The binder covers a mixed surface on a stress-response A/B barrel domain-containing protein from Adineta steineri. At the outset, this 85-residue helical minibinder lies across a largely hydrophobic helical patch and a more polar, cysteine-rich region. Every structure here is a model, and every verdict on binding is a prediction drawn from it, with nothing measured.

Target: MAQNCVVTGCQLPDSPCCSRYGFCGGTAEHCDPAHGCQSGCWPASNKTKLYHHCITFRYRPEVTQAQIDSVTKAYIDVGNKALINGKKYVKIAGGRTISTEGIESNFRNGFVLTFTSAADRFHFICCEKAHQDFGNFMGQYVTQTGYNVGFDFEEEISA

Starting binder: MEALRRLMDRYARLISKAKSDKELFSLMDEMYEELFDLLQKAKRAGITGEEMEEFREIFPEKEEEVFEVYEKQHERVKAEAKAKQ

The two are predicted to dock like this:
Amino acid sequence: MAQNCVVTGCQLPDSPCCSRYGFCGGTAEHCDPAHGCQSGCWPASNKTKLYHHCITFRYRPEVTQAQIDSVTKAYIDVGNKALINGKKYVKIAGGRTISTEGIESNFRNGFVLTFTSAADRFHFICCEKAHQDFGNFMGQYVTQTGYNVGFDFEEEISA
Amino acid sequence: MEALRRLMDRYARLISKAKSDKELFSLMDEMYEELFDLLQKAKRAGITGEEMEEFREIFPEKEEEVFEVYEKQHERVKAEAKAKQ
Repeated sequence: MAQNCVVTGCQLPDSPCCSRYGFCGGTAEHCDPAHGCQSGCWPASNKTKLYHHCITFRYRPEVTQAQIDSVTKAYIDVGNKALINGKKYVKIAGGRTISTEGIESNFRNGFVLTFTSAADRFHFICCEKAHQDFGNFMGQYVTQTGYNVGFDFEEEISA
Repeated sequence: MEALRRLMDRYARLISKAKSDKELFSLMDEMYEELFDLLQKAKRAGITGEEMEEFREIFPEKEEEVFEVYEKQHERVKAEAKAKQ
């Protein structure tokens, strides 16, 4: 509800940039992609701030590869189902392990979730129904604890 | 739940006093960092499903309150900056 200009855009010439918190302005805090500008941003800046959540899972011994593949597909599909104001807000890349070095500690698939704001990342962790439904679905294949490792980091990228 | 309300009420007060866009953005970033820490600590302490549902009911209402304060202060900061040109 609080991040409106992502949906509506900014309509004022002196406030063209939608900040990472969804308010229109014309300052560097609004317009610089390095500060998380969402639209109407400065074209001279080649920097963007991203928030990544990396996660990997391991499963009970009886779980088949086909079942793990269904979990993989379901988590990637969360990126299609998770909406704020009708708009997708998380990109989810993932797949089954291709590790060959023997240091993957029995984790079988992995994912990188990418957000453009801290608020979106928090909403996903706190409150996203599609994420909750996925958790309930995958719960049938994992132990109660010890099945996942998660690691979150920020990235500043140049266009 | 009382910790959630206290946290967000404190940031609403700080935001209402902010004098620049930089300060406003910093306060919002800090609030979400503290919210994440609060939720992670609660999960480590064994938050129940019932308690988590209560969190999901309260948080959106408090978030809207904070953003209303932010919007009002954002306009004041913008107007003050324009008046100094």

The binder's second and third helices make the contacts, around target Tyr21 and Phe23 at one end and target Phe122, Ile125 and Cys126 at the other. Each variant is compared with the parent sequence, meaning the best design so far. All changes are in the binder.

## Variant 1: F55R, F67W

Binder Phe55 rests on target Phe122 and Cys126, and binder Phe67 on target Ala2, Tyr21 and Phe23. Predicted affinity decreases, and the parent sequence stays. The model cannot place the variant reliably. A charge in the hydrophobic patch may be costly, though the bulkier tryptophan could also be responsible.

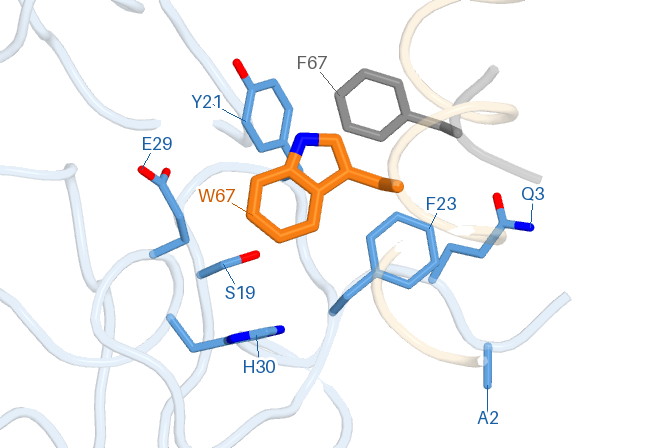
F67W near target Ala2, Tyr21 and Phe23, with the old side chain gray, the new one orange and target residues blue. These views use one predicted model apiece and draw its polar contacts as dashes; a bond that most other predictions lack is treated as absent in the text.

## Variant 2: F25R, D29E

Binder Phe25 lies against target Ser19, Arg20, Tyr21, Glu29 and His30. Binder Asp29 forms a salt bridge with target Arg20 and hydrogen-bonds to Tyr21. The pair is predicted to strengthen binding greatly, and this becomes the parent sequence.

The binder shifts on the target. Arg25 meets target Asp32 and hydrogen-bonds to the backbone of Pro43. Binder Glu29 forms a salt bridge with target Lys49 and a hydrogen bond with Tyr51, although it and binder Glu33 sit near the like-charged target Glu154. Binder Met28 and Tyr32 leave target Tyr21, while binder Phe36 gains target Asp152 and binder Gln40 gains target Ile125. The benefit may come from this whole repositioning, so neither change earns sole credit.

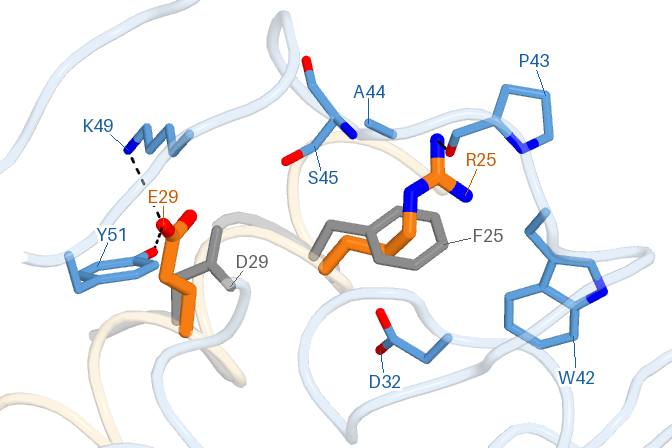
F25R and D29E near target Asp32, Pro43, Lys49 and Tyr51, with the old binder laid onto the new pose.

## Variant 3: S26A, L35K, E71T

Binder Ser26 has no steady partner, Leu35 touches target Phe122, and Glu71 touches target Thr27. The modelled interface deteriorates sharply, so the changes are dropped. No dependable binding arrangement emerges. Lysine is a plausible cause, since burying its charge against an aromatic ring would mean giving up water.

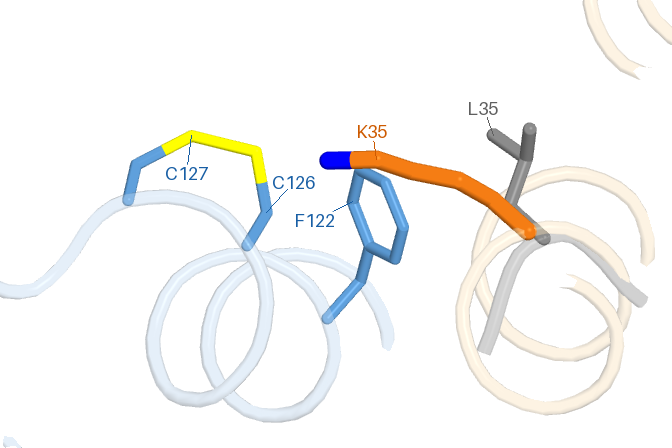
L35K near target Phe122, Cys126 and Cys127, with the variant laid onto the parent's pose.

## Variant 4: R25V, F67N, E71L

Binder Arg25 engages target Asp32 and Pro43, Phe67 now covers target Ala28, Glu29 and His35, and Glu71 meets target Thr27. Predicted affinity decreases steeply, leaving the parent sequence in place. None of the replacements holds a steady contact. The binder moves, and its Phe36 loses target Phe122 and Asp152, which suggests that losses at the edge can unsettle the center.

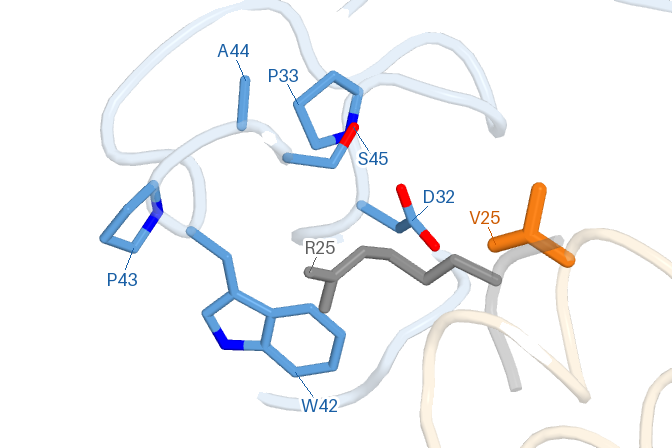
R25V near target Asp32, Trp42 and Pro43.

## Variant 5: D21F, E29D

Binder Asp21 has no steady contact, while binder Glu29 pairs with target Lys49 and Tyr51. This variant is predicted to weaken binding substantially and is set aside. Phe21 finds no partner either, and Asp29 only grazes target Tyr51 and Ala118 as the binder shifts. Aspartate keeps the charge but is one carbon shorter, so it probably lacks the reach for glutamate's bonds.

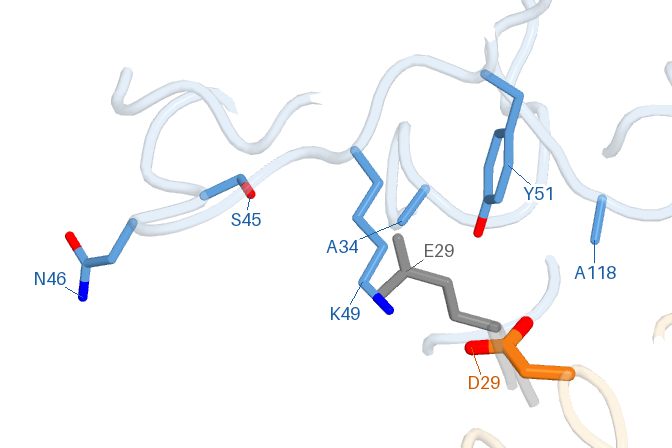
E29D near target Lys49, Tyr51 and Ala118.

## Variant 6: K22L, F36I, R56I

Binder Lys22 has no regular partner. Phe36 nestles among target Arg121, Phe122, Ile125 and Asp152, and Arg56 hydrogen-bonds to the backbone of target Cys126. Predicted affinity decreases greatly, and the parent sequence is kept. The variant's position is uncertain. Isoleucine offers neither a broad ring nor a side-chain hydrogen bond, so either loss could matter.

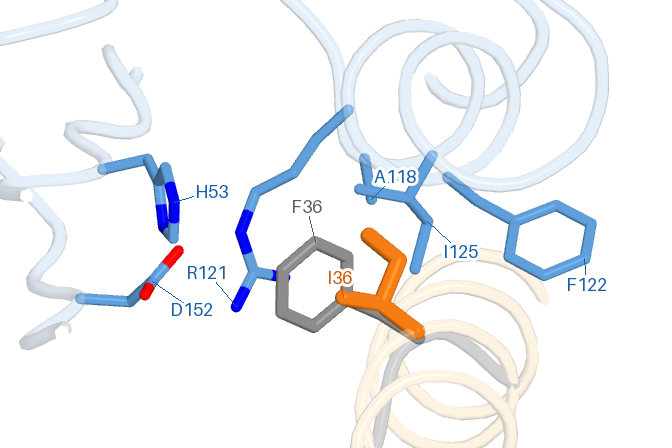
F36I near target Arg121, Phe122, Ile125 and Asp152, with the variant laid onto the parent's pose.

## Variant 7: D21F, E33L, P60A

Binder Asp21 and Pro60 make no lasting target contact, and binder Glu33 sits near the negative target Glu154. The modelled interface improves, and all three changes enter the parent sequence.

Leu33 settles against target Tyr51 and Ala118, plausibly trading charge repulsion for hydrophobic packing. Phe21 and Ala60 stay clear of the target, and binder Phe55 loses target Cys126. Leucine offers the most visible explanation, but removing a proline could also steady the third helix.

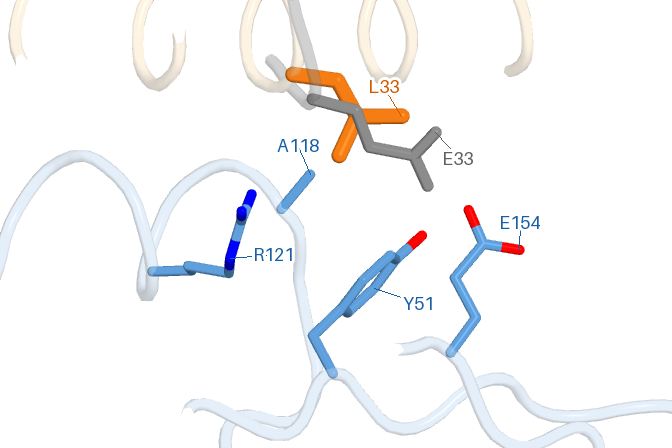
E33L near target Tyr51, Ala118 and Glu154.

## Variant 8: E29V, K43N, E63R

Binder Glu29 bonds with target Lys49 and Tyr51, Lys43 hydrogen-bonds to the backbone of target Ile125, and Glu63 only brushes target Tyr21. The result is a large decrease in predicted affinity, and nothing is carried forward. The model settles on no convincing complex. Valine cannot make glutamate's polar bonds, and asparagine may be too short to replace lysine.

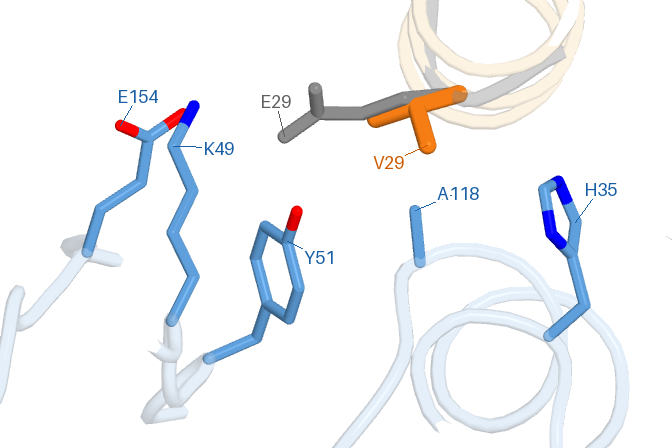
E29V near target Lys49, Tyr51 and Glu154, with the variant laid onto the parent's pose.

## Variant 9: E29L, F55L, F59L

Alongside binder Glu29, with its bonds to target Lys49 and Tyr51, this variant changes Phe55 and Phe59, which both press on target Phe122. The modelled interface deteriorates severely, so the parent sequence stands. No reliable placement is found. Leucine is hydrophobic, but it forms no salt bridge and may fill an aromatic ring's space poorly.

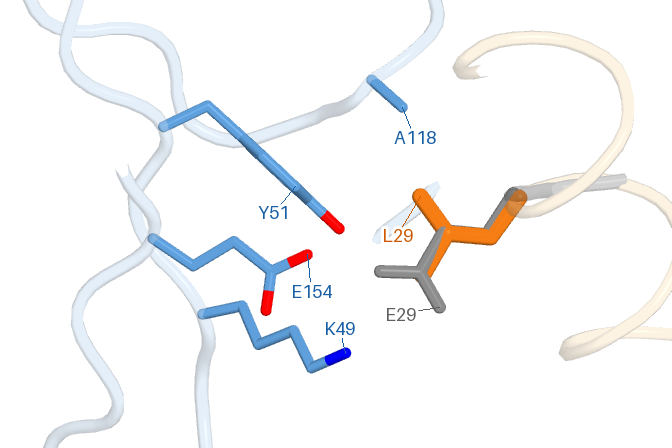
E29L near target Lys49, Tyr51 and Ala118, with the variant laid onto the parent's pose.

## Variant 10: F55L, E71M

Binder Phe55 contacts target Phe122, and Glu71 contacts target Thr27. Together the changes are predicted to weaken binding markedly, and both are discarded. The docking is uncertain even with binder Glu29 intact. That fits a need for the ring at position 55, although a preference for glutamate at 71 would explain it too.

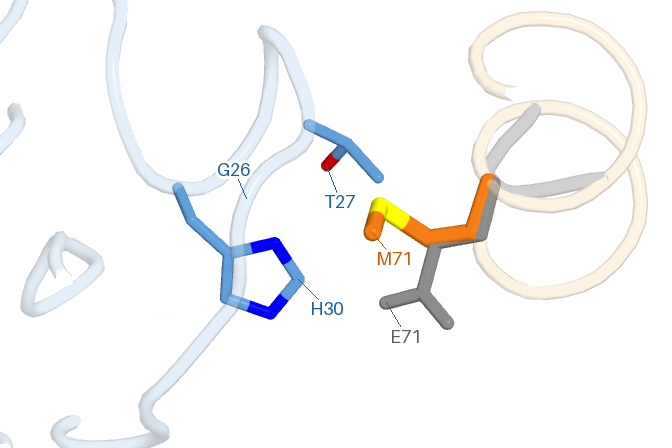
E71M near target Gly26, Thr27 and His30, with the variant laid onto the parent's pose.

## Variant 11: R25F, L33E, H74F

Binder Arg25 lies against target Asp32, Leu33 against target Tyr51 and Ala118, and His74 against target Ala28 and Trp42. Predicted affinity decreases, and the parent sequence remains.

In a shifted complex, Phe25 touches target Pro43 and Phe74 has no steady partner. Glu33 hydrogen-bonds to target Tyr51 but again approaches Glu154. The new bond may not repay that repulsion and the contacts lost elsewhere.

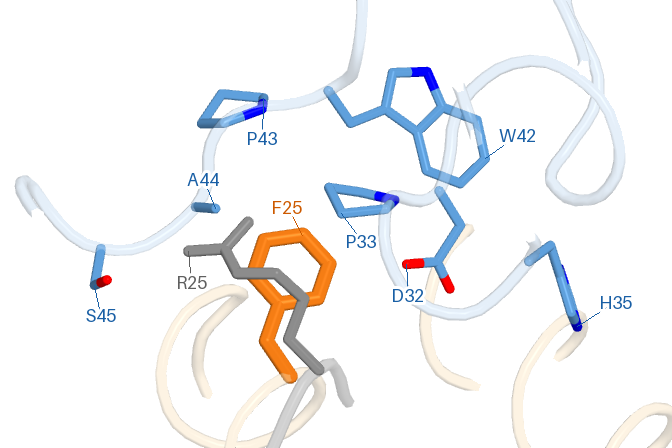
R25F near target Asp32, Trp42 and Pro43.

## Variant 12: Y32R, F36M, K43S

Binder Tyr32 covers target Ala118, Ala119 and Phe122. Phe36 sits by target Arg121, Phe122, Ile125 and Asp152, and Lys43 reaches the backbone of target Ile125. The modelled interface deteriorates greatly, and the variant is not kept. It has no well-defined position. Arginine probably suits the nonpolar surface under Tyr32 poorly, and serine may fall short of the backbone.

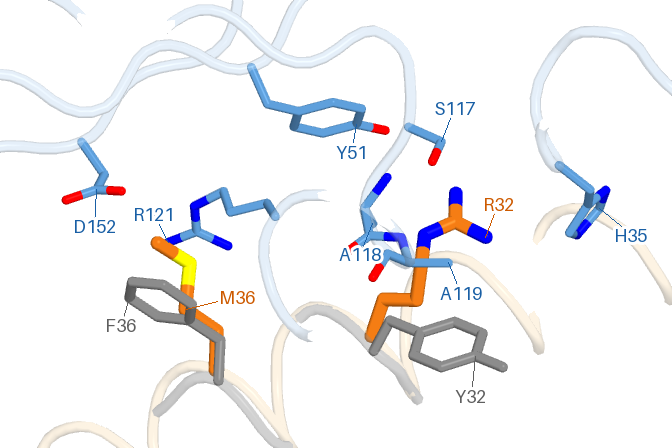
F36M and Y32R near target Ala118, Ala119, Arg121 and Asp152, with the variant laid onto the parent's pose.

## Variant 13: R25N, Y32V, R56F

Binder Arg25 meets target Asp32, Tyr32 spans target Ala118, Ala119 and Phe122, and Arg56 bonds to the backbone of target Cys126. Predicted affinity decreases sharply, so the parent sequence is retained. The model offers no trustworthy arrangement. Valine may leave a gap where the ring lay, but the loss of either arginine could contribute.

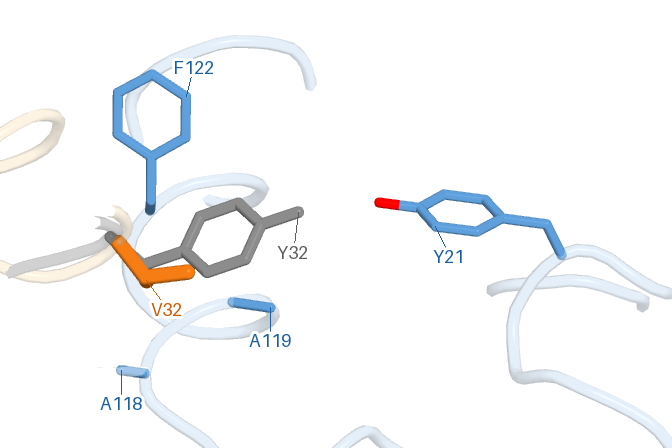
Y32V near target Ala118, Ala119 and Phe122, with the variant laid onto the parent's pose.

## Variant 14: F36M, R56Q, F67H

Binder Phe36 touches target Arg121, Phe122, Ile125 and Asp152, Arg56 bonds to the target's Cys126 backbone, and Phe67 rests on target Glu29. The combination is predicted to weaken binding and is not adopted.

Met36 keeps the ring's partners except Asp152, and Gln56 preserves the backbone hydrogen bond. His67 has no steady contact, and binder Gln40 loses target Ile125. Thinner packing may explain the decline. Since a complex is still modelled with F36M, that change alone probably does not account for variant 12.

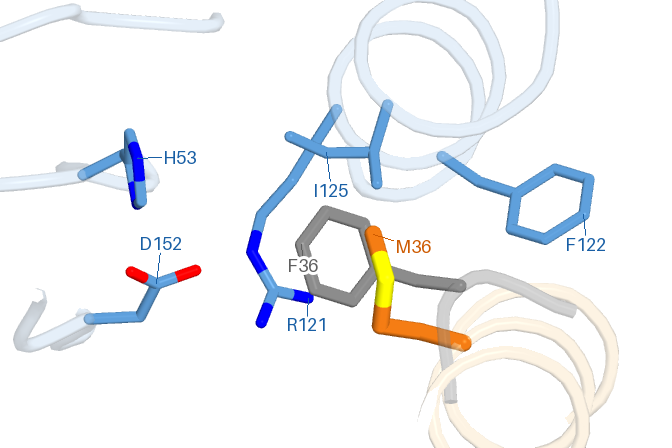
F36M near target Arg121, Phe122, Ile125 and Asp152.

## Variant 15: R56Y, H74Y

Binder Arg56 hydrogen-bonds to the backbone of target Cys126, and His74 leans on target Ala28 and Trp42. Predicted affinity decreases by a wide margin, and the parent sequence is unchanged. The binder cannot be placed with confidence. Tyrosine can donate a hydrogen bond, but its rigid ring may aim it poorly or crowd either site.

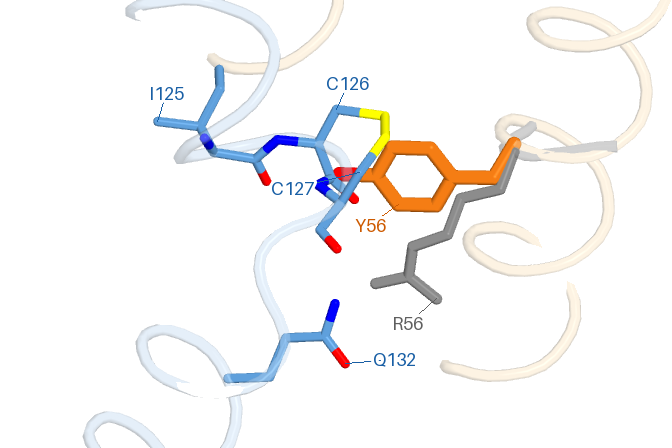
R56Y near target Ile125, Cys126 and Gln132, with the variant laid onto the parent's pose.

## What the predictions favor

The best design is variant 7, which differs from the start by D21F, F25R, D29E, E33L and P60A. Its interface is modelled confidently, and its predicted binding is far stronger than the starting binder's.

Final binder: MEALRRLMDRYARLISKAKSFKELRSLMEEMYLELFDLLQKAKRAGITGEEMEEFREIFAEKEEEVFEVYEKQHERVKAEAKAKQ

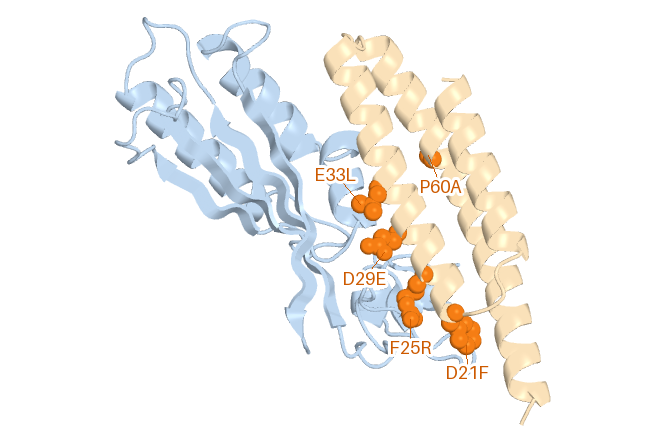
The final complex, with the target pale blue, the binder pale orange and side chains that differ from the start as orange spheres.

The predictions favor a hydrophobic center around target Phe122, Ile125 and Cys126, covered by binder Tyr32, Leu35, Phe36, Leu39, Met52, Phe55 and Phe59. Binder Leu33 extends this packing to target Tyr51 and Ala118.

Around that center, they favor long polar side chains. Binder Glu29 reaches target Lys49 and Tyr51, binder Arg25 lies by target Asp32, and binder Lys43 and Arg56 donate hydrogen bonds to the backbone of target Ile125 and Cys126. Binder Phe67, Tyr70, Glu71 and His74 cover the edge formed by target Thr27, Ala28, Glu29 and Trp42.

Because changes always came in groups, the preferences at single positions remain inferences. The predictions argue against adding charge to the hydrophobic center, shrinking its aromatic rings, shortening or neutralizing binder Glu29, returning an acid to position 33, and replacing Arg56 with a branched or aromatic side chain.